Designing a minibinder against a MutT pyrophosphatase

The target is the NUDIX-family 8-oxo-dGTP pyrophosphatase MutT from Sphingobacteriaceae: MFYIKTANAKVYFKAVKKNITLIEAAGGLVMNTKGQYLFIYRNDKWDLPKGKIEKDEKVKEAAVREVEEECGIKVSELGEKICKTYHVYVNRGEVVLKKTHWFAMKSKGKDKLKPQKEEGITDVRWFEHHHIEPIIENTFPSIMDVLHEQKLVTNKVMPLSE

The starting design is an 81-residue minibinder: DDRAEATLLPDGTIIVKITLTDVPPDDPDDFSISASEESELDGVLRPVRVYLVPAPDPDADPNTRTFLLIQEPTDDPDDDQ

Modelled complex:
């Protein structure tokens, strides 16, 4: 049983209700022919390419489109769904539930990487699967979950930076 | 469809009931859920204490998952104002 620090959480539970904002997005973990994985740098953290699903757009189409737009690459193969990640945050009394569909993808790796600066992306890079420590040290919890599902990390409790 | 309902308590505590649909029961790695430990307040990101707790409903569809998010007030609930 979980307890809230107020005097009586049951008394306060029904004080105010607000609608939630649901954001549905799609993106991918892209591997090239050298076994390297593609990451973007945005909001001072390493991230995977992803973006909002457009009206009347299918989830798989959105995932590929966003990867190609944000990174300037061509996806050669859309693979299997990796997972869904949900992230919840509250901002000025607005609750946002962000649902992201993640897909495995392949690229030939020949394209010149081009960060989509209009979306705040300042860097796009291929990382060797053995050398993703910079990602692990500075990414979002949802990205760690994607990497864990793909067996690129052993668990979410990665070595702490001292 | 995925849904959430938020309640703002008088002390500033926010309780969000989150209902996820189409979530298979037999693969815990098929999805994940997280909550931000930072909240924007007056244009400034500040740390917040959040609790994300499973809230199982035995009468619910097996492909449905329910969670409670409980976010404490950003100014500590014992603010000495």
């Amino acid at each position: 049983m979980f307890y809230i620090k107020t005097a009586n959480a049951k008394v306060y539970f029904k004080a105010v209700k607000k609608n939630i904002t649901l954001i549905e997005a799609a993106g991918g973990l892209v591997m090239n022919t050298k076994g390297q994985y593609l990451f973007i740098y945005r909001n001072d953290k390493w991230d995977l390419p992803k973006g909002k699903i457009e009206k009347d757009e299918k989830v798989k189409e959105a995932a590929v489109r966003e990867v190609e737009e944000e990174c300037g690459i061509k996806v050669s193969e859309l693979g299997e769904k990796i997972c869904k990640t949900y992230h919840v945050y509250v901002n000025r009394g607005e609750v946002v539930l962000k649902k992201t569909h993640w897909f495995a993808m392949k690229s030939k790796g020949k394209d010149k990487l081009k960060p989509q600066k209009e979306e705040g992306i300042t860097d796009v890079r291929w990382f060797e699967h053995h050398h993703i420590e910079p990602i692990i040290e500075n990414t979002f919890p949802s990205i760690m979950d994607v990497l864990h599902e793909q067996k690129l990390v052993t668990n979410k409790v990665m070595p702490l930076s001292e | 469809d995925d849904r959430a309902e938020a309640t703002l308590l008088p002390d500033g505590t926010i309780i969000v009931k989150i209902t996820l649909t189409d979530v298979p029961p037999d693969d815990p790695d098929d999805f994940s859920i997280s909550a931000s430990e930072e909240s924007e307040l007056d244009g400034v990101l500040r740390p917040v204490r959040v609790y994300l707790v499973p809230a199982p409903d035995p009468d619910a569809d097996p492909n449905t998952r329910t969670f409670l998010l409980i976010q404490e007030p950003t100014d500590d609930p014992d603010d000495d104002q």

All structures and outcomes here are computed predictions, with no experiment behind them. The site centres on a target strand running from Lys84 to Val90. The binder's third strand and its flanking loops pair with it through backbone hydrogen bonds from Asp30, Ser32, Ser34 and Ser36. Nearby, binder Ile18, Leu20, Phe31 and Ile33 cover a patch around target Tyr86 and Val88, while the binder's first strand reaches target Phe13, Ala15 and Ile20. Each round mutates the best design so far and is compared with it.

Round 1 changes Ile15 to Thr and Ser34 to Asp, and predicted binding is much weaker. Ile15 only grazes target Ile4, but Ser34 sits within the strand pairing and hydrogen bonds to target His87. The variant has no reliable bound position. A carboxylate may fit poorly in place of the small hydroxyl, though either mutation could be responsible.

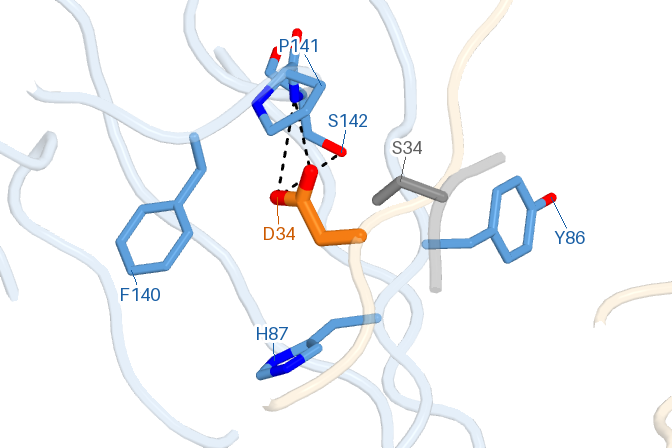
Binder Ser34 to Asp, with the old side chain in gray, the new one in orange, and target residues including Tyr86, His87 and Pro141 in blue. Only one of the repeated predictions is pictured each time, with dashes for its possible hydrogen bonds; the text counts only contacts that most of the models share.

Round 2 pairs Thr7 to Arg with Asp42 to Pro and scores far below the start. Thr7, in the first strand, rests against target Phe13 and Ala15, while loop residue Asp42 just reaches target Arg92. No convincing complex remains. A long, charged arginine may suit that nonpolar spot badly, and proline could distort the loop.

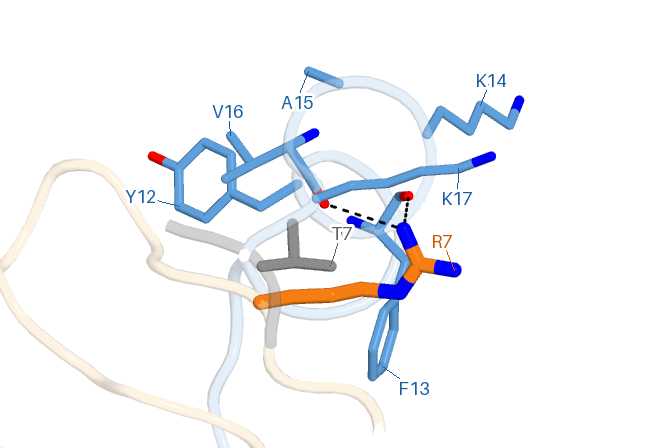
Binder Thr7 to Arg beside target residues Tyr12 through Lys17.

In round 3, Thr7 to Glu with Asp29 to Thr is expected to reduce affinity. Replacing loop residue Asp29 removes a negative charge near target Glu149, but neither new side chain finds a lasting contact. The binder shifts, and its Ile18, Phe31 and Ile33 come away from target Val88, Lys84 and Tyr86, respectively. The lost packing seems to outweigh any relief of repulsion.

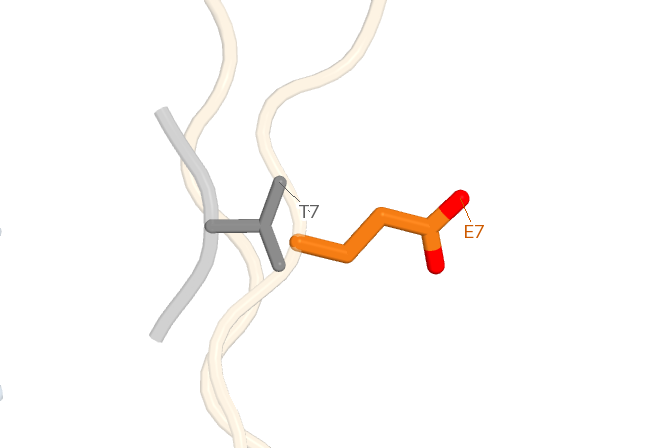
Binder Thr7 to Glu, with the old binder overlaid on the new pose and no target residue close enough to draw.

Round 4 tries Ala4 to Phe and Tyr51 to Thr, which is predicted to diminish binding sharply. Ala4 lies against target Ile20, whereas Tyr51, in the fifth strand, has no consistent partner on the target. The variant cannot be placed with confidence, perhaps because a phenyl ring needs more room than a methyl group.

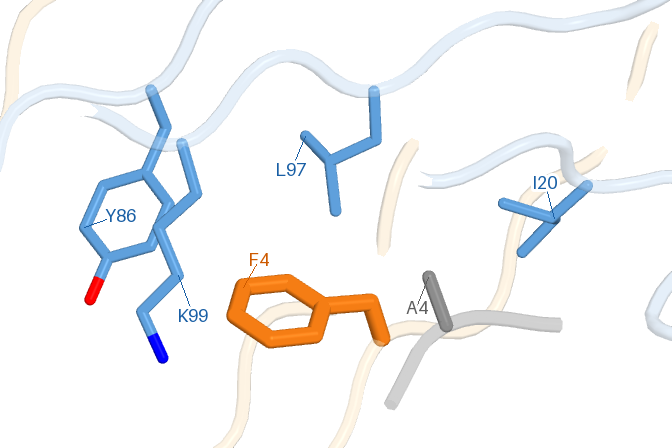
Binder Ala4 to Phe among target Ile20, Tyr86, Leu97 and Lys99.

Ala35 to Ser and Asp42 to Thr, in round 5, are predicted to be strongly deleterious together. Ala35, in the pairing strand, only brushes target His87 and Val88, and Asp42 is similarly peripheral. Such light contacts do not explain why the complex becomes uncertain.

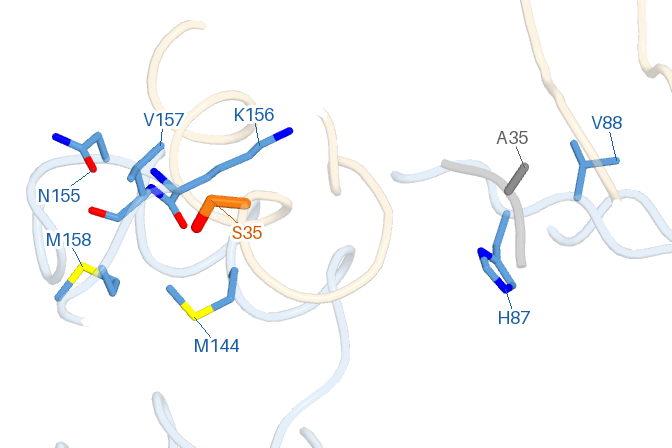
Binder Ala35 to Ser, overlaid on the earlier pose near target His87, Val88 and Met158.

Round 6 combines Thr7 to Lys with Asp29 to Val, and predicted binding is far weaker. The threonine that meets target Phe13 and Ala15 is gone, as is the like charge near target Glu149, and no dependable pose emerges. Arg, Glu and Lys together suggest that position 7 tolerates long, charged side chains poorly, although each comes with a second mutation.

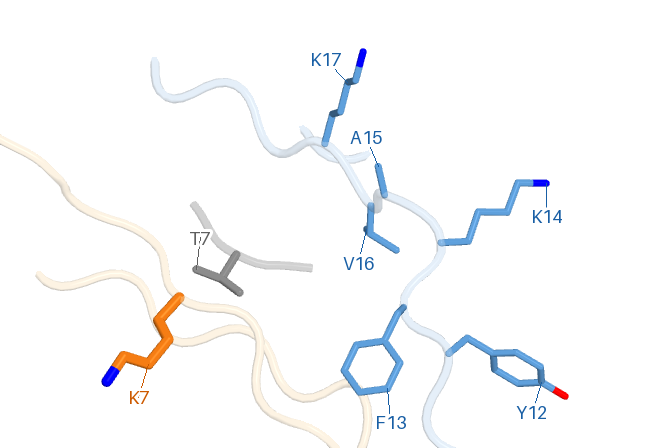
Binder Thr7 to Lys near target Phe13, Lys14 and Ala15.

Round 7 makes Ala6 to Ile and Asp42 to Trp, scoring far below the starting design. Ala6 sits at the edge of contact with target Val16, Lys17, Lys18 and Val95, and Asp42 with Arg92. The variant lacks a clear docking position. Added bulk may crowd these places instead of filling them.

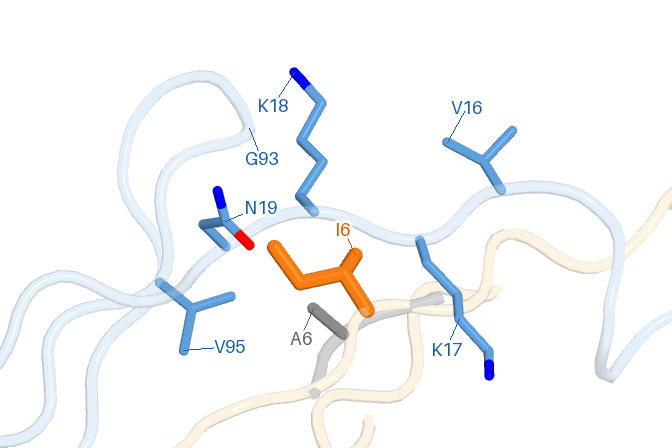
Binder Ala6 to Ile, overlaid on the earlier pose beside target Val16, Lys18 and Val95.

In round 8, Ile15 to Leu plus Glu72 to Arg is expected to reduce affinity greatly. Ile15, in the second strand, hardly meets the target, and Glu72, in the sixth, has no persistent contact with it. The bound arrangement becomes unreliable, for reasons the contacts do not reveal.

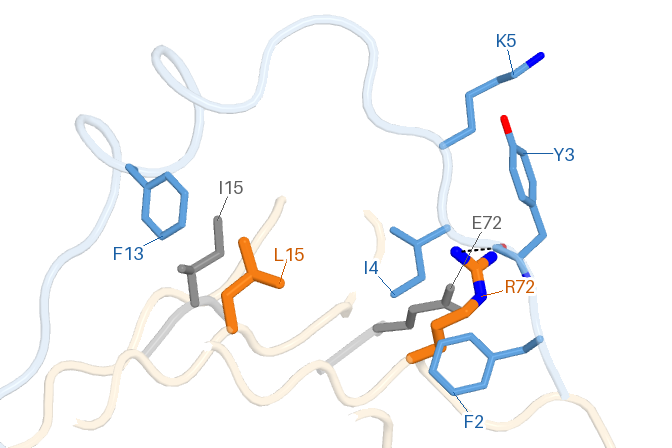
Binder Ile15 to Leu and Glu72 to Arg, with target Phe2, Ile4, Lys5 and Phe13.

Round 9 brings Ile15 to Val and Asp42 to Pro, and again predicted binding is much weaker. The original residues only skim target Ile4 and Arg92, yet the variant has no trustworthy pose. Every pair involving either position has fared badly, so they may help maintain the binder's own shape.

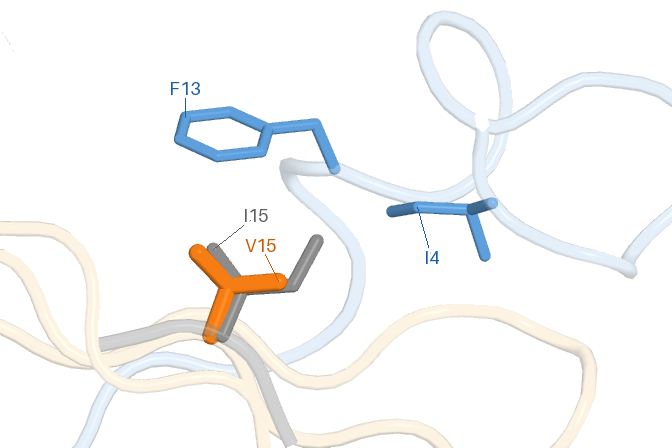
Binder Ile15 to Val, overlaid on the earlier pose near target Ile4 and Phe13.

Round 10 changes Thr7 to Val and Lys17 to Arg, which is predicted to boost binding. Val7 keeps the contact with target Ala15 but gives up Phe13, while position 17, in the binder's second strand, has no steady contact before or after. The binder shifts so that its Asp2 packs against and hydrogen bonds to target Tyr86, and its Ala6 meets target Ile20. Binder Val16 and Ile18 loosen from target Val95 and Val88. Valine has threonine's shape without the hydroxyl, which plausibly suits this nonpolar spot, but the two effects cannot be separated. Both mutations are carried forward.

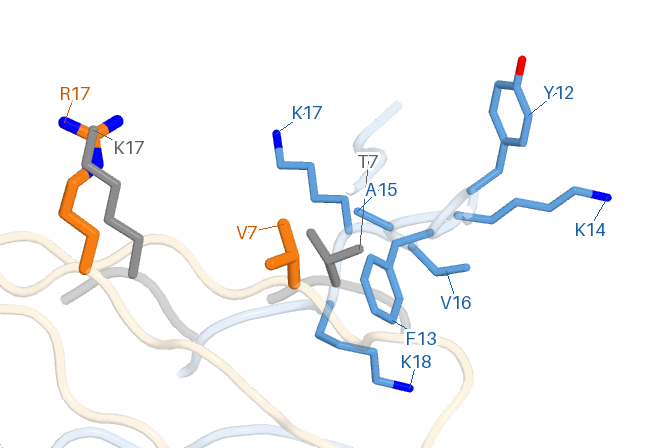
Binder Thr7 to Val and Lys17 to Arg beside target residues Tyr12 through Lys18.

Round 11, Asp29 to Trp with Val53 to Asn, scores far below the new best design so far. In that design, Asp29 forms a salt bridge with target Lys156, and Val53, in the fifth strand, grazes target Ser161. The variant yields no credible complex. Tryptophan cannot replace the charge pair, and asparagine may destabilize the strand.

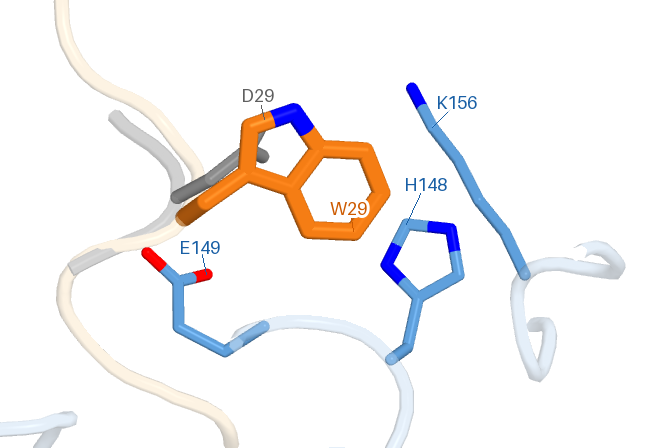
Binder Asp29 to Trp near target His148, Glu149 and Lys156.

Phe31 to Glu and Ile33 to Val, in round 12, are predicted to diminish binding severely. Phe31 lies against target Lys84 and Tyr86, while Ile33 now lightly touches Tyr86 and Met158. Afterwards the binder has no well-defined position. Trading an aromatic ring for a carboxylate probably removes useful packing beside the paired strands.

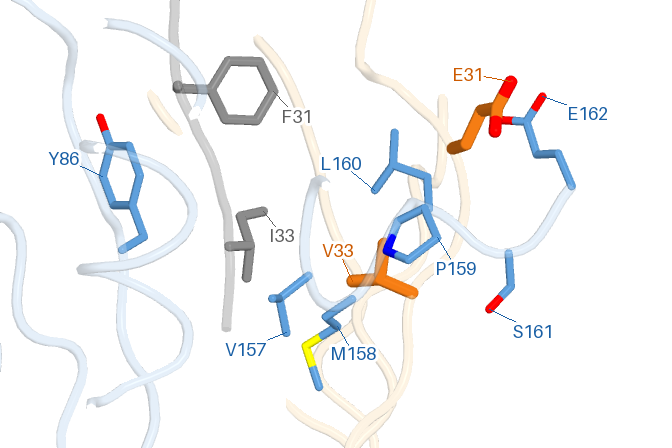
Binder Phe31 to Glu and Ile33 to Val, overlaid on the earlier pose near target Tyr86 and Val157 through Glu162.

Round 13 tests Asp30 to Asn with Phe31 to Asp, and predicted binding is far weaker. Asp30 holds target Lys84 through both a backbone hydrogen bond and a salt bridge. Asparagine lacks the charge for that bridge, and aspartate lacks the ring that covers target Tyr86. Either loss could explain why no reliable pose is found.

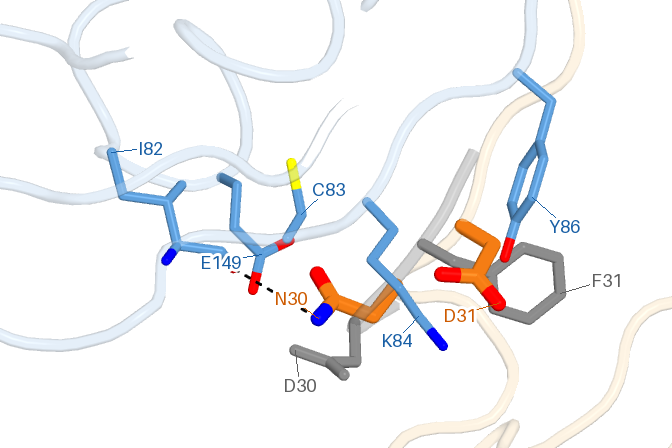
Binder Asp30 to Asn and Phe31 to Asp around target Lys84, Tyr86 and Glu149.

In round 14, Val16 to Ala with Ser32 to Asn is expected to reduce affinity substantially. Ala16 settles against target Val95, which valine only brushes. Asn32 keeps backbone pairing with target Tyr86 and touches Thr85 and Asp145, but loses serine's hydrogen bond to Asp145, and its bond to Lys84 is no longer between backbones. The binder shifts, separating its Asp2 from target Tyr86 and its Leu9 from target Ala15. The larger side chain at 32 may disturb the pairing.

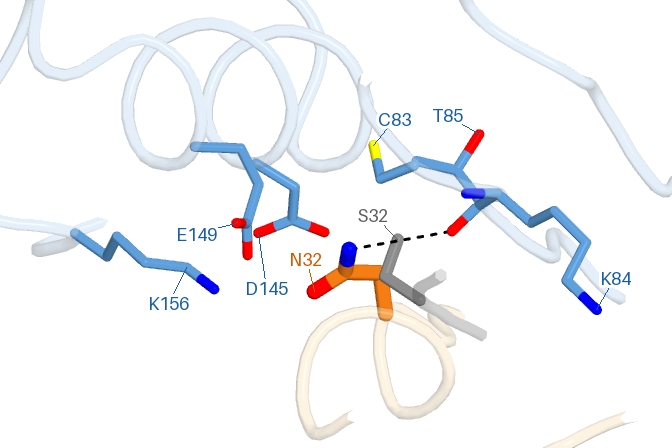
Binder Ser32 to Asn beside target Lys84, Thr85 and Asp145.

Round 15 introduces Leu20 to Phe and Glu40 to Met, a pair predicted to be highly deleterious. Leu20 rests on target Tyr86, and Glu40, in the fourth strand, bonds to the target backbone at Val90, Arg92 and Gly93. The variant cannot be docked convincingly. Phenylalanine may crowd Tyr86, while methionine gives up a possibly useful negative charge beside Arg92.

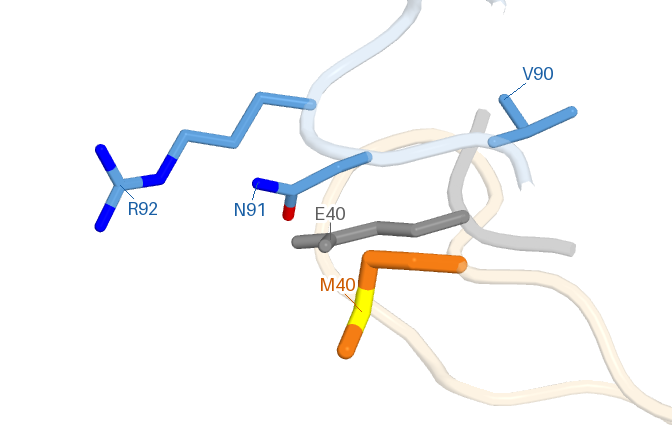
Binder Glu40 to Met, overlaid on the earlier pose at target Val90, Asn91 and Arg92.

Round 16 changes Leu8 to Tyr and Ser32 to Asp and scores far below the best design so far. Tyr8 trades leucine's backbone bond with target Val16 for bonds to Gly93 and Val95. Asp32 preserves the strand pairing, but puts a negative charge beside target Asp145, where serine offers a hydrogen bond. The binder moves, gaining some packing but losing contacts with target Ile20, Ala15 and Lys156. Repulsion plausibly contributes, and both replacements of Ser32 forfeit the same hydrogen bond.

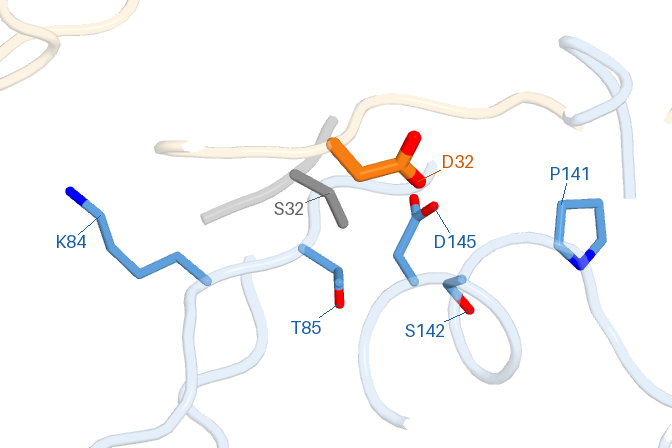
Binder Ser32 to Asp near target Thr85, Ser142 and Asp145.

With Glu5 to Lys and Ser39 to Ala in round 17, predicted binding is much weaker. Glu5 scarcely reaches target Ile20, and Ser39, in the fourth strand, leans on target Val90. No dependable complex results, and these modest contacts offer no clear explanation.

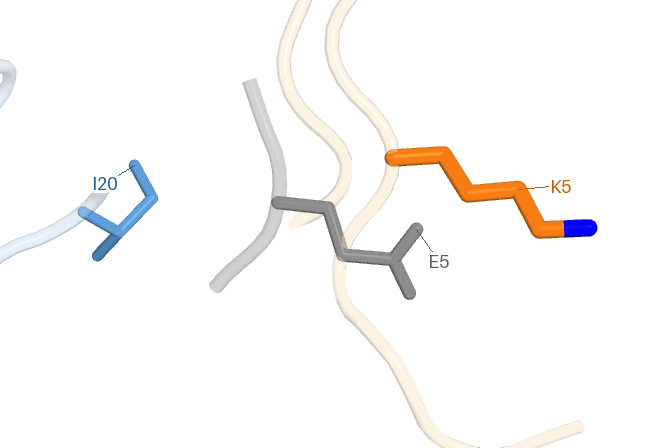
Binder Glu5 to Lys, overlaid on the earlier pose near target Ile20.

Round 18 makes Ser39 to Val and Glu40 to Asp, which is expected to enhance affinity. Val39 stays against target Val90, offering a more hydrophobic surface. Asp40 keeps the backbone bonds to target Val90 and Gly93, now bonds backbone to backbone with Arg92, and adds packing against Asn91. Binder Leu41 also gains a backbone bond to target Gly93, although contacts with target Ile20, Lys156 and Met158 are lost elsewhere. A closer fit around this target turn probably explains the gain, with neither mutation tested alone. Both are kept.

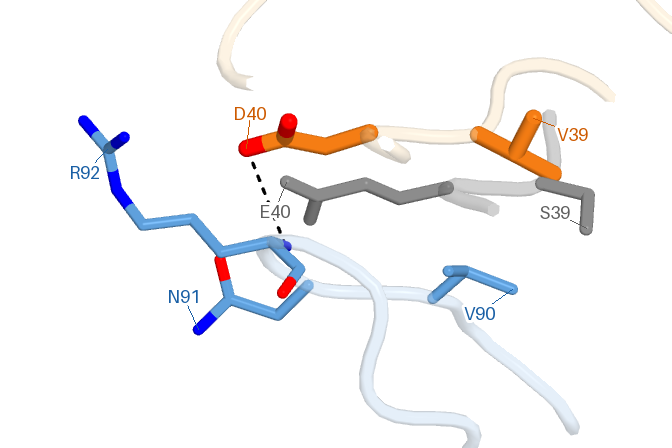
Binder Ser39 to Val and Glu40 to Asp at target Val90, Asn91 and Arg92.

The best design overall carries Thr7 to Val, Lys17 to Arg, Ser39 to Val and Glu40 to Asp. It scores far above the start, with a confidently modelled interface. Its sequence is: DDRAEAVLLPDGTIIVRITLTDVPPDDPDDFSISASEEVDLDGVLRPVRVYLVPAPDPDADPNTRTFLLIQEPTDDPDDDQ

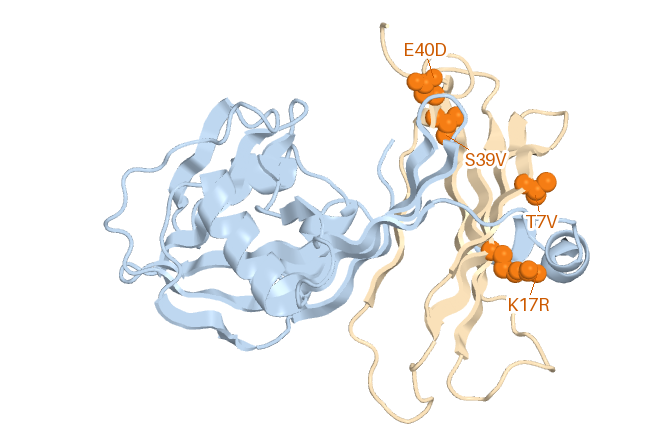
The whole final complex, with the target in pale blue, the binder in pale orange and side chains that differ from the start as orange spheres.

For this target, the predictions favor a binder that pairs its backbone with target Lys84, Tyr86 and Val88, then follows the turn from Val90 to Gly93 using positions 40 and 41. Small hydroxyl side chains suit the paired stretch, with binder Ser32 bonding to target Asp145, and Ser34 and Ser36 to His87. Hydrophobic packing supports it: binder Leu20 and Phe31 on target Tyr86, Ile14 and Val39 on Val90, and Ile18 on Leu97. Binder Asp2 and Glu72 add salt bridges to target Lys99 and Lys5. The predictions also favor Val39 together with a short acidic residue at 40, and Val7 together with Arg17, which ends up against target Phe13.

Since all mutations come in pairs, what to avoid is an inference. The predictions disfavor long, charged residues at binder position 7, acids at 31, 32 or 34, asparagine at 32, and extra bulk at 4, 6 or 20. They also argue for leaving binder Ile15, Asp29 and Asp42 alone, even though their contacts make them look easy to replace.